# Designing a minibinder against an anti-sigma factor

The target is an anti-sigma regulatory factor, a Ser/Thr protein kinase from Sedimentibacter. Its site combines helical surfaces, rich in charged side chains, with loops that expose hydrophobic ones.

Target sequence: MTENFLKRYSFNIAANDFINAGKASSAIKGNLKSMGINAHIVRRIAIISYEAEINIVIHSLGGQLHCDLYHDRIVITSNDVGPGINDIEMAMTEGFSTAPESVRELGFGAGMGLPNMKKYSDDFKITSGSNGTEIVITIFL

Starting minibinder, 77 residues: MSFEDINFEDFNLDDVEIMQLKRLETALERSIKKKDVKRARRILKRIEEIFESSDEGMDDDDAKKLLKALEKEIEKI

Folding the sequences together gives this model.
């Protein structure tokens, strides 16, 4: 697994920074548009990267979001530090959420983040444990 | 003004911008109810930034009217 990306965009995502949530995904969208990536692919990446960013903000202690461009694909990687996901199959159920009321009052936690990431991806891999979660998403060009 | 009457789909915004603005509007409403002026102004600034950075532009008079209305709600605190 030594294939090199052509370009990487990387962002540090602070936990609980609800006001600034979305800035990393907006930057990814803008960079891909400026490179001439197909609009339908950019839309899917924008949605995926936004949901991944929100996941770090509301469900973790912080993490990183990466967008790796290859000649034939784009790979979005989310890595966070946090308690992890106890039941990934349940978390993939639309409408299921363990978000506390204070987060829900801010408009988060409707249970659509992980399902949306999978829905718009060509490949979706998630690994979660007591120290955090990694999500790796592939969109073919 | 009622925050639940704001329909961001009426502005020329993409899917993610609409999702961001809906979440920020909810946070703004909460900050106003708690009379947290400092946080409310930070949220309004972020809302303005999203409108300004949109590819569809921020020359829409309706967007400017919305931002002014939100500022007035904060001033009532």
């Amino acid at each position: 697994m030594t294939e090199n990306f052509l370009k990487r965009y990387s962002f540090n995502i602070a936990a609980n920074d609800f006001i600034n949530a979305g800035k990393a995904s907006s930057a990814i969208k803008g960079n891909l548009k400026s490179m001439g990536i197909n609009a339908h692919i950019v839309r899917r990446i924008a949605i995926i990267s936004y949901e991944a960013e929100i996941n770090i903000v509301i469900h973790s202690l912080g993490g990183q979001l990466h967008c790796d461009l290859y000649h034939d694909r784009i790979v979005i990687t989310s890595n966070d530090v946090g308690p992890g996901i106890n039941d990934i199959e349940m978390a993939m159920t639309e409408g299921f959420s363990t978000a506390p009321e204070s987060v829900r009052e801010l408009g988060f936690g409707a249970g659509m983040g992980l399902p949306n990431m999978k829905k718009y991806s060509d490949d979706f891999k998630i690994t979660s444990g007591s120290n955090g979660t990694e999500i790796v998403i592939t969109i073919f060009l | 003004m009622s925050f639940e009457d704001i329909n961001f789909e009426d502005f020329n915004l993409d899917d993610v911008e609409i999702m961001q603005l809906k979440r920020l509007e909810t946070a703004l409403e909460r900050s106003i109810k708690k009379k947290d002026v400092k946080r409310a102004r930070r949220i309004l600034k972020r809302i303005e930034e999203i409108f300004e950075s949109s590819d569809e532009g921020m020359d829409d008079d309706d967007a400017k009217k919305l931002l002014k209305a939100l500022e007035k709600e904060i001033e009532k605190i």

None of these binders has been made or assayed, so all structures and binding effects are predictions. Each candidate is compared with the parent sequence, the best design up to that point. Substitutions always refer to the binder, and target residues are identified as such.

## The two binder helices and the target's Ile19 loop

The first candidate is Val16→Trp + Thr26→Trp + Arg46→Ser. Val16 rests against target Ala46, Ile47 and Tyr50, and Thr26 against target Leu106. Arg46, on helix 2, lies along target Ile19 and Lys23 and hydrogen-bonds to the Ile19 backbone. The candidate comes out far behind in the prediction, with no reliable placement. Crowding by tryptophan or the lost hydrogen bond could be responsible.

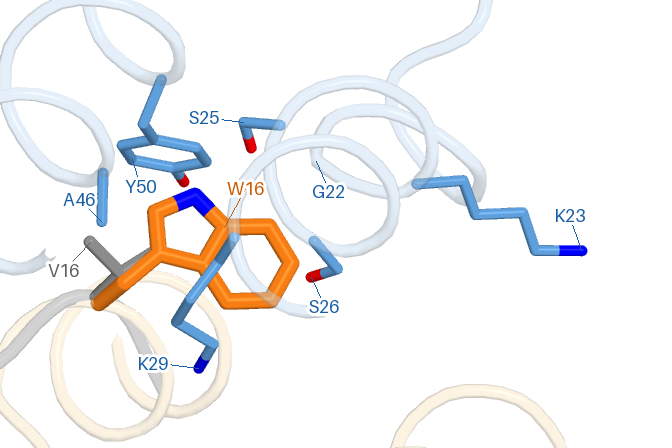
Val16→Trp overlaid on the parent's pose near target Ala46 and Tyr50, with the old side chain gray, the new one orange and target residues blue. The close-ups each come from a single predicted structure, whose polar contacts are dashed; the discussion ignores those that don't recur across predictions.

Arg39→Lys + Glu49→Asp preserves both charges on helix 2, where Arg39 contacts target Ile19 and Glu49 grazes target Lys23. The predicted effect is negative. Lys39 only brushes Ile19 and Asp49 has no lasting partner, suggesting that reach matters here.

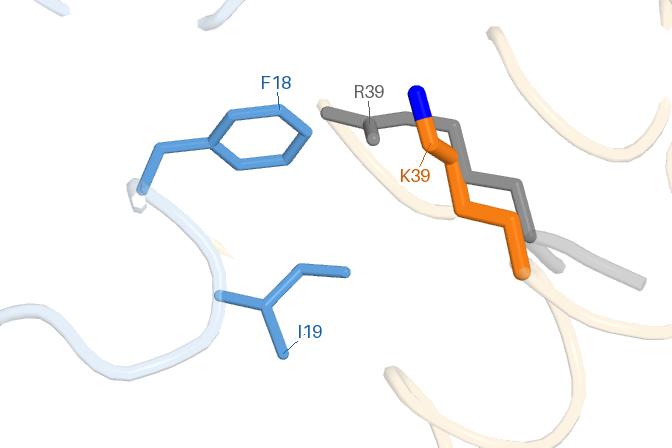
Arg39→Lys beside target Phe18 and Ile19.

Leu24→Asp + Asp55→Gln alters a helix 1 contact with target Ile19 and a loop salt bridge to target Lys33. It underperforms badly in silico, and its position is uncertain. Aspartate is probably a poor neighbor for isoleucine, and glutamine cannot form the salt bridge.

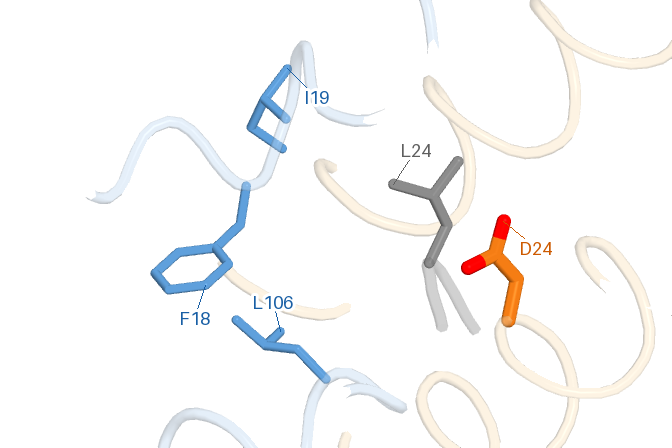
Leu24→Asp near target Phe18, Ile19 and Leu106.

Arg39→Leu + Arg46→Glu replaces two arginines flanking target Ile19. The predicted effect is strongly negative, leaving no dependable pose. Glutamate might complement target Lys23, but its side chain cannot donate a hydrogen bond to the backbone.

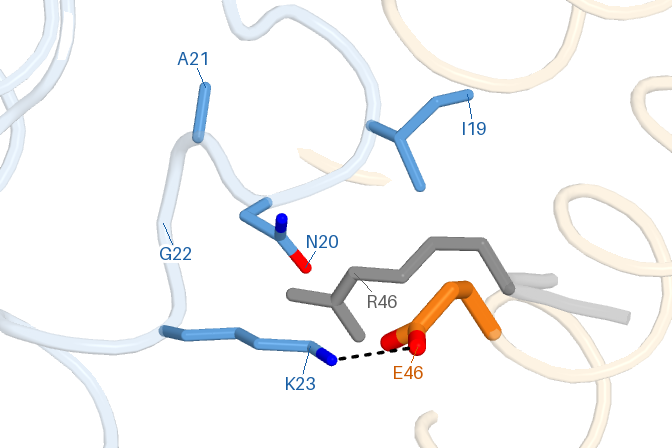
Arg46→Glu beside target Ile19, Ala21 and Lys23.

In Glu17→Tyr + Met19→Asn + Arg42→Met, the original residues respectively pair with target Lys29, cover target Tyr50 and touch target Ile19. This candidate falls far behind in the prediction. It has no trustworthy pose, and the three effects cannot be separated.

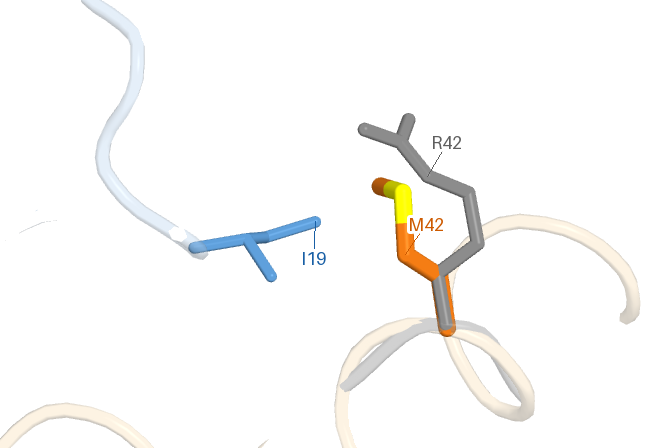
Arg42→Met overlaid on the parent's pose beside target Ile19.

Met19→Asp + Arg39→His + Arg46→Met changes the same Tyr50 contact and two arginines around target Ile19. Again the predicted effect is heavily negative and the placement unresolved. Methionine retains much of arginine's length, but lacks its hydrogen-bonding tip.

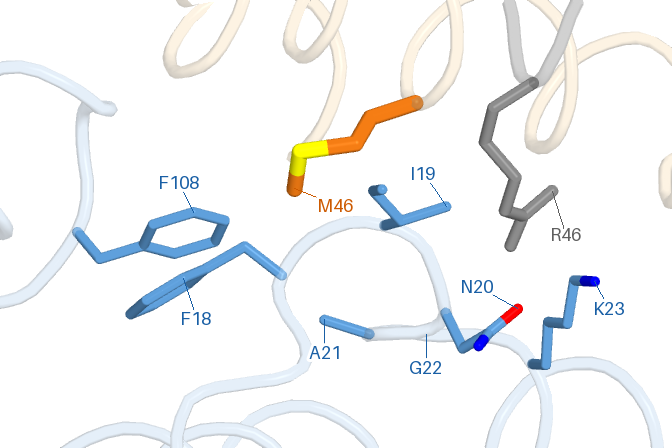
Arg46→Met near target Ile19, Ala21 and Lys23.

## Around target Tyr50 and the neighboring loops

Arg23 hydrogen-bonds to target Tyr50 and lies against it and target Phe108. Arg23→Phe + Arg46→Leu makes this position and the Ile19 backbone contact nonpolar. In silico, it underperforms by a wide margin and finds no convincing pose. With Arg46 also gone, phenylalanine cannot be judged alone.

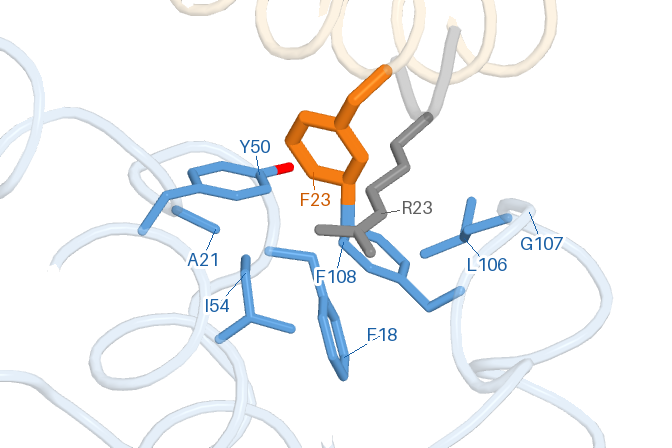
Arg23→Phe among target Phe18, Tyr50, Leu106 and Phe108.

Leu24→Phe + Arg46→Thr changes two residues touching target Ile19, one from each helix. The prediction puts it far behind, with no settled placement. The ring may be too bulky, or threonine too short to reach the target backbone.

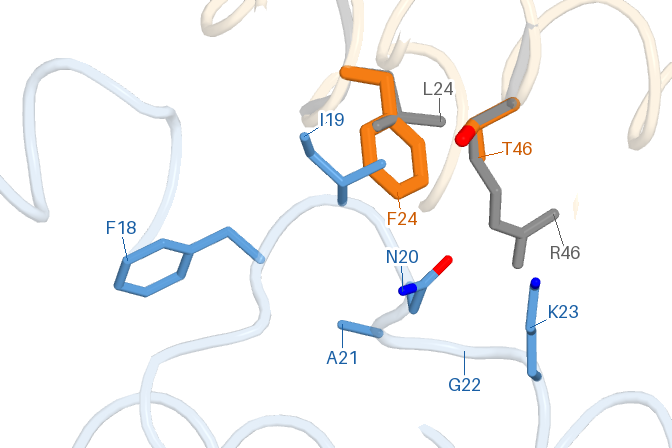
Arg46→Thr and Leu24→Phe overlaid on the parent's pose near target Phe18, Ile19 and Lys23.

Asp15→Glu + Met19→Arg + Arg23→Leu involves helix 1's salt bridge to target Arg43 and two residues touching target Tyr50. It comes out ahead in the prediction and becomes the parent sequence. Glu15 keeps the bridge and also reaches target Ile47. Arg19 still covers Tyr50 while pairing with target Glu51, and Leu23 meets target Gly107 and Phe108. Long charged side chains plausibly help by supplying both packing and ion pairs, though no single substitution can claim the gain.

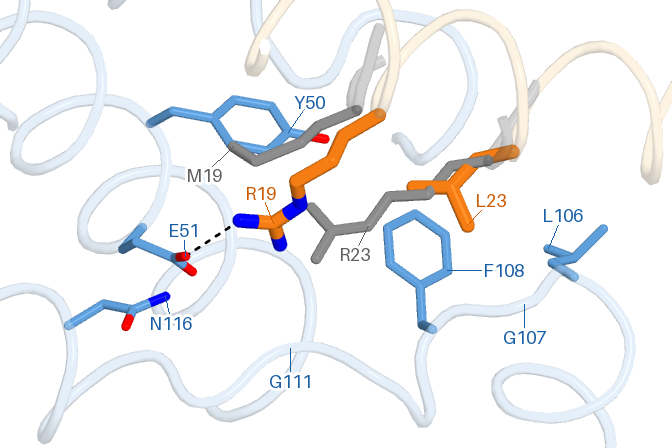
Arg23→Leu and Met19→Arg near target Tyr50, Glu51 and Phe108.

Glu15→Gln + Ile43→Tyr modifies the contact with target Arg43 and Ile47, along with a helix 2 contact to target Ile19. The predicted effect is sharply negative. Gln15 offers Arg43 only a hydrogen bond. Tyr43 still touches Ile19, but binder Arg39 no longer does, perhaps displaced by the ring.

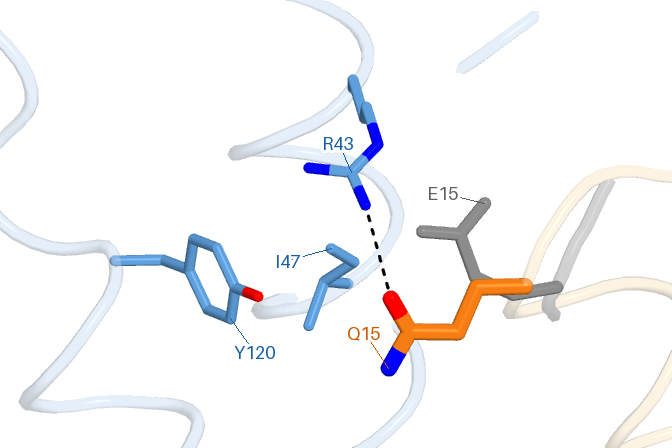
Glu15→Gln beside target Arg43 and Ile47.

Arg30 now leans on target Leu106, while Arg46 hydrogen-bonds to the backbone of target Ile19 and Ala21. Arg30→Tyr + Arg46→Val underperforms severely in silico, without a credible pose. Every replacement of Arg46 has fared poorly, which implicates its hydrogen bonds, although other substitutions always accompany it.

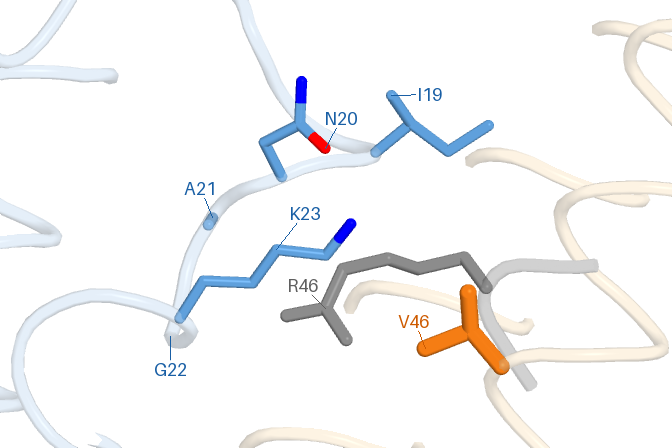
Arg46→Val near target Ile19, Ala21 and Lys23.

## The start of helix 1 and target Lys29

Asp14→Tyr + Glu17→Leu replaces both acids that pair with target Lys29. It comes out far behind in the prediction and cannot be placed reliably. Leaving that lysine without a countercharge is a possible cause.

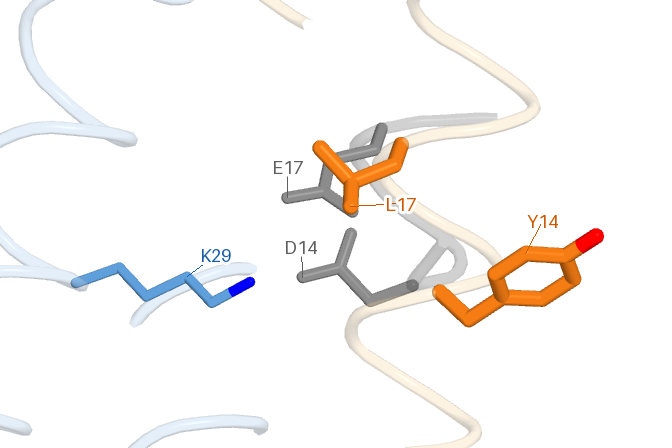
Asp14→Tyr and Glu17→Leu overlaid on the parent's pose beside target Lys29.

Asp14→Glu + Glu15→Ala + Gln20→Ile changes the partners of target Lys29, Arg43 and Tyr50, respectively. A large negative effect is predicted, with the pose in doubt. Position 14 stays acidic, so the lost Arg43 bridge or the branched isoleucine seems the likelier problem.

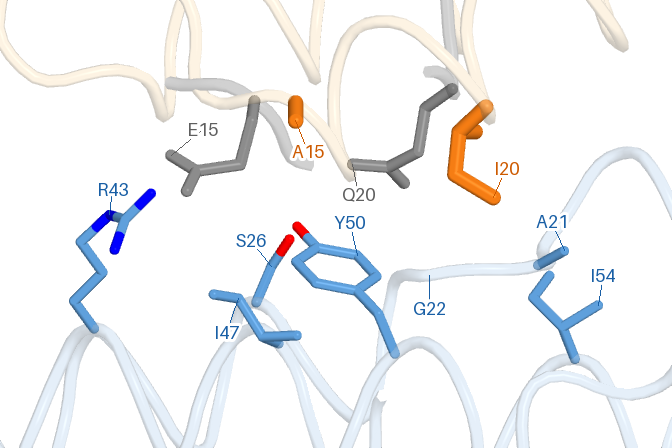
Gln20→Ile and Glu15→Ala near target Arg43, Ile47 and Tyr50.

Asp14→Tyr + Ala27→Ile alters one salt bridge to target Lys29 and a faint contact with target Leu106. It outperforms the parent sequence in silico and replaces it. Tyr14 lies against target Lys29, Arg43 and Ala46, while Ile27 lightly touches target Phe18, Ile19 and Leu106. Binder Gln20 gains hydrogen bonds to target Tyr50 and the Phe18 backbone. Tyrosine may be tolerated this time because Glu17 remains available to Lys29.

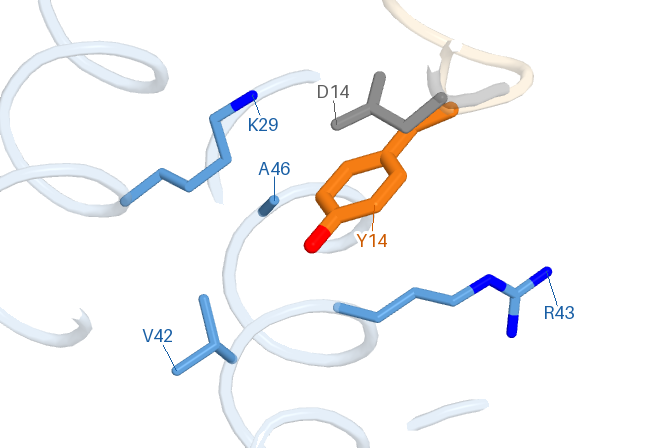
Asp14→Tyr among target Lys29, Arg43 and Ala46.

Tyr14→Arg + Thr26→Arg + Asp55→Arg changes that tyrosine, a light contact with target Leu106 and the bridge to target Lys33. The predicted effect is strongly negative. Arg26 rests on Leu106, but Arg14 sits close to target Lys29 and Arg55 has no steady partner. Repulsion from the lysines probably contributes.

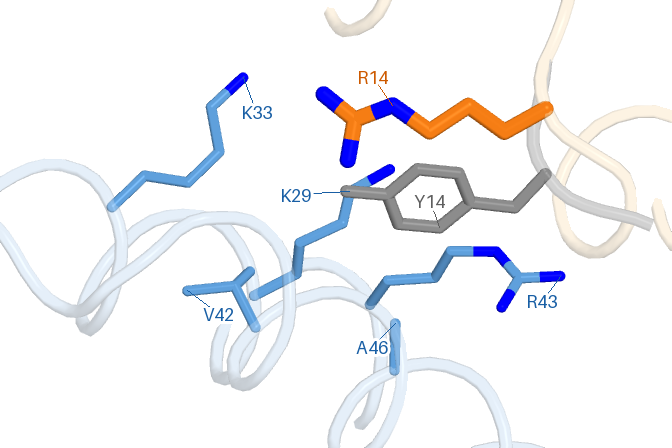
Tyr14→Arg near target Lys29, Lys33 and Arg43.

## Helix 1 along target Arg43, Tyr50 and Glu51

Arg19 pairs with target Glu51, and Ile27 skims target Phe18, Ile19 and Leu106. Arg19→Phe + Ile27→Ala lands far behind in the prediction, with no clear pose. Losing either the ion pair or the hydrophobic bulk could explain this.

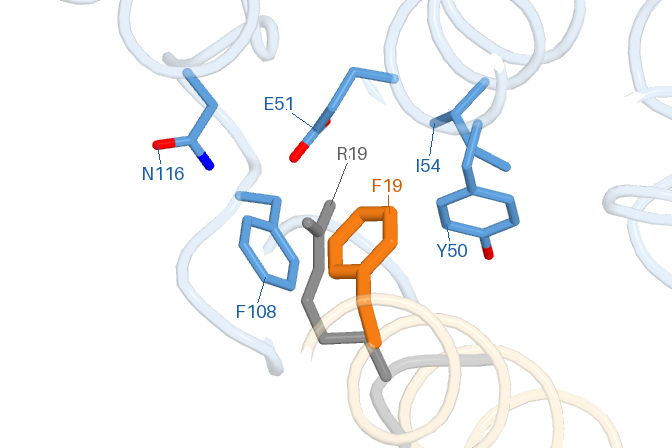
Arg19→Phe near target Tyr50, Glu51 and Phe108.

Tyr14→Asp + Arg19→Lys revisits the residue lying against target Lys29, Arg43 and Ala46, and the partner of target Glu51. The predicted effect is positive, making this the parent sequence. Asp14 restores its Lys29 bridge, Lys19 both covers target Tyr50 and pairs with Glu51, and Ile27 settles against target Phe18. Gln20 loses its hydrogen bonds to the target backbone. This result suggests that the earlier gain owed more to Ile27 than to tyrosine.

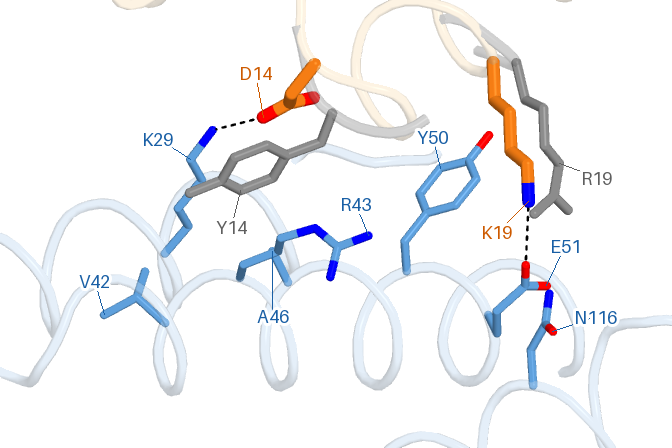
Arg19→Lys and Tyr14→Asp near target Lys29, Tyr50 and Glu51.

Glu15→Gln + Glu17→Ser + Lys19→Leu neutralizes the partners of target Arg43, Lys29 and Glu51. The candidate underperforms in silico. Leu19 still covers target Tyr50, but Gln15 only grazes target Ile47 and Ser17 makes no stable contact. Packing apparently cannot make up for three salt bridges.

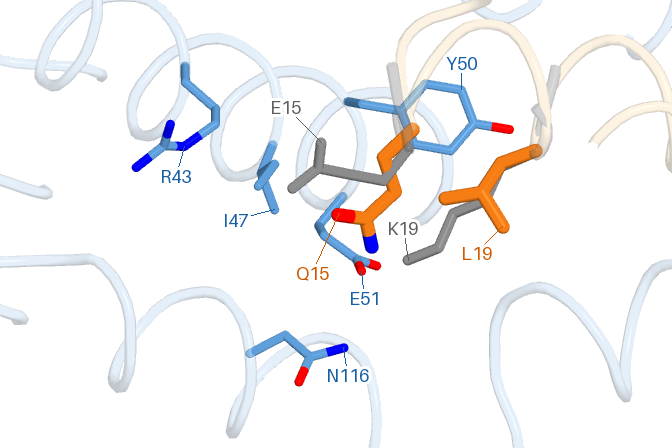
Lys19→Leu and Glu15→Gln near target Arg43, Tyr50 and Glu51.

## What the target wants from a binder

The best design carries Asp15→Glu + Met19→Lys + Arg23→Leu + Ala27→Ile. It comes out far ahead of the start in the prediction, with a confidently modelled interface.

Final sequence: MSFEDINFEDFNLDEVEIKQLKLLETILERSIKKKDVKRARRILKRIEEIFESSDEGMDDDDAKKLLKALEKEIEKI

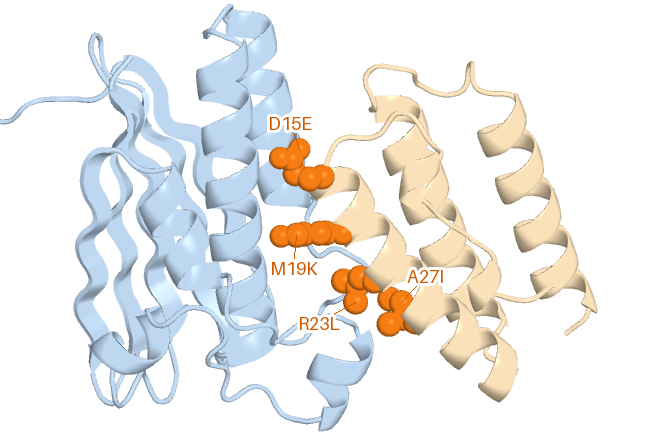
The final complex, with the target pale blue, the binder pale orange and side chains that differ from the start as orange spheres.

The predictions favor matched charges: acids at binder positions 14 and 17 for target Lys29, glutamate at 15 for target Arg43, and aspartate at 55 for target Lys33. Position 19 does best with a long positive side chain, which can cross target Tyr50 to reach Glu51, while Arg30 pairs with target Glu105.

They also favor moderately sized nonpolar residues: Val16 against target Ile47 and Tyr50, Leu23 against target Phe18, Leu106 and Phe108, and Leu24, Ile27 and Ile43 around target Ile19. Arginines 39, 42 and 46 complete that enclosure, with Arg46 hydrogen-bonding to the target backbone despite the nearby positive charge of target Lys23.

The predictions disfavor replacing Arg46, neutralizing the salt bridges, placing positive charge by target Lys29 or Lys33, and putting large rings at positions 16, 24 or 43. Since all substitutions come in groups, these preferences remain inferences.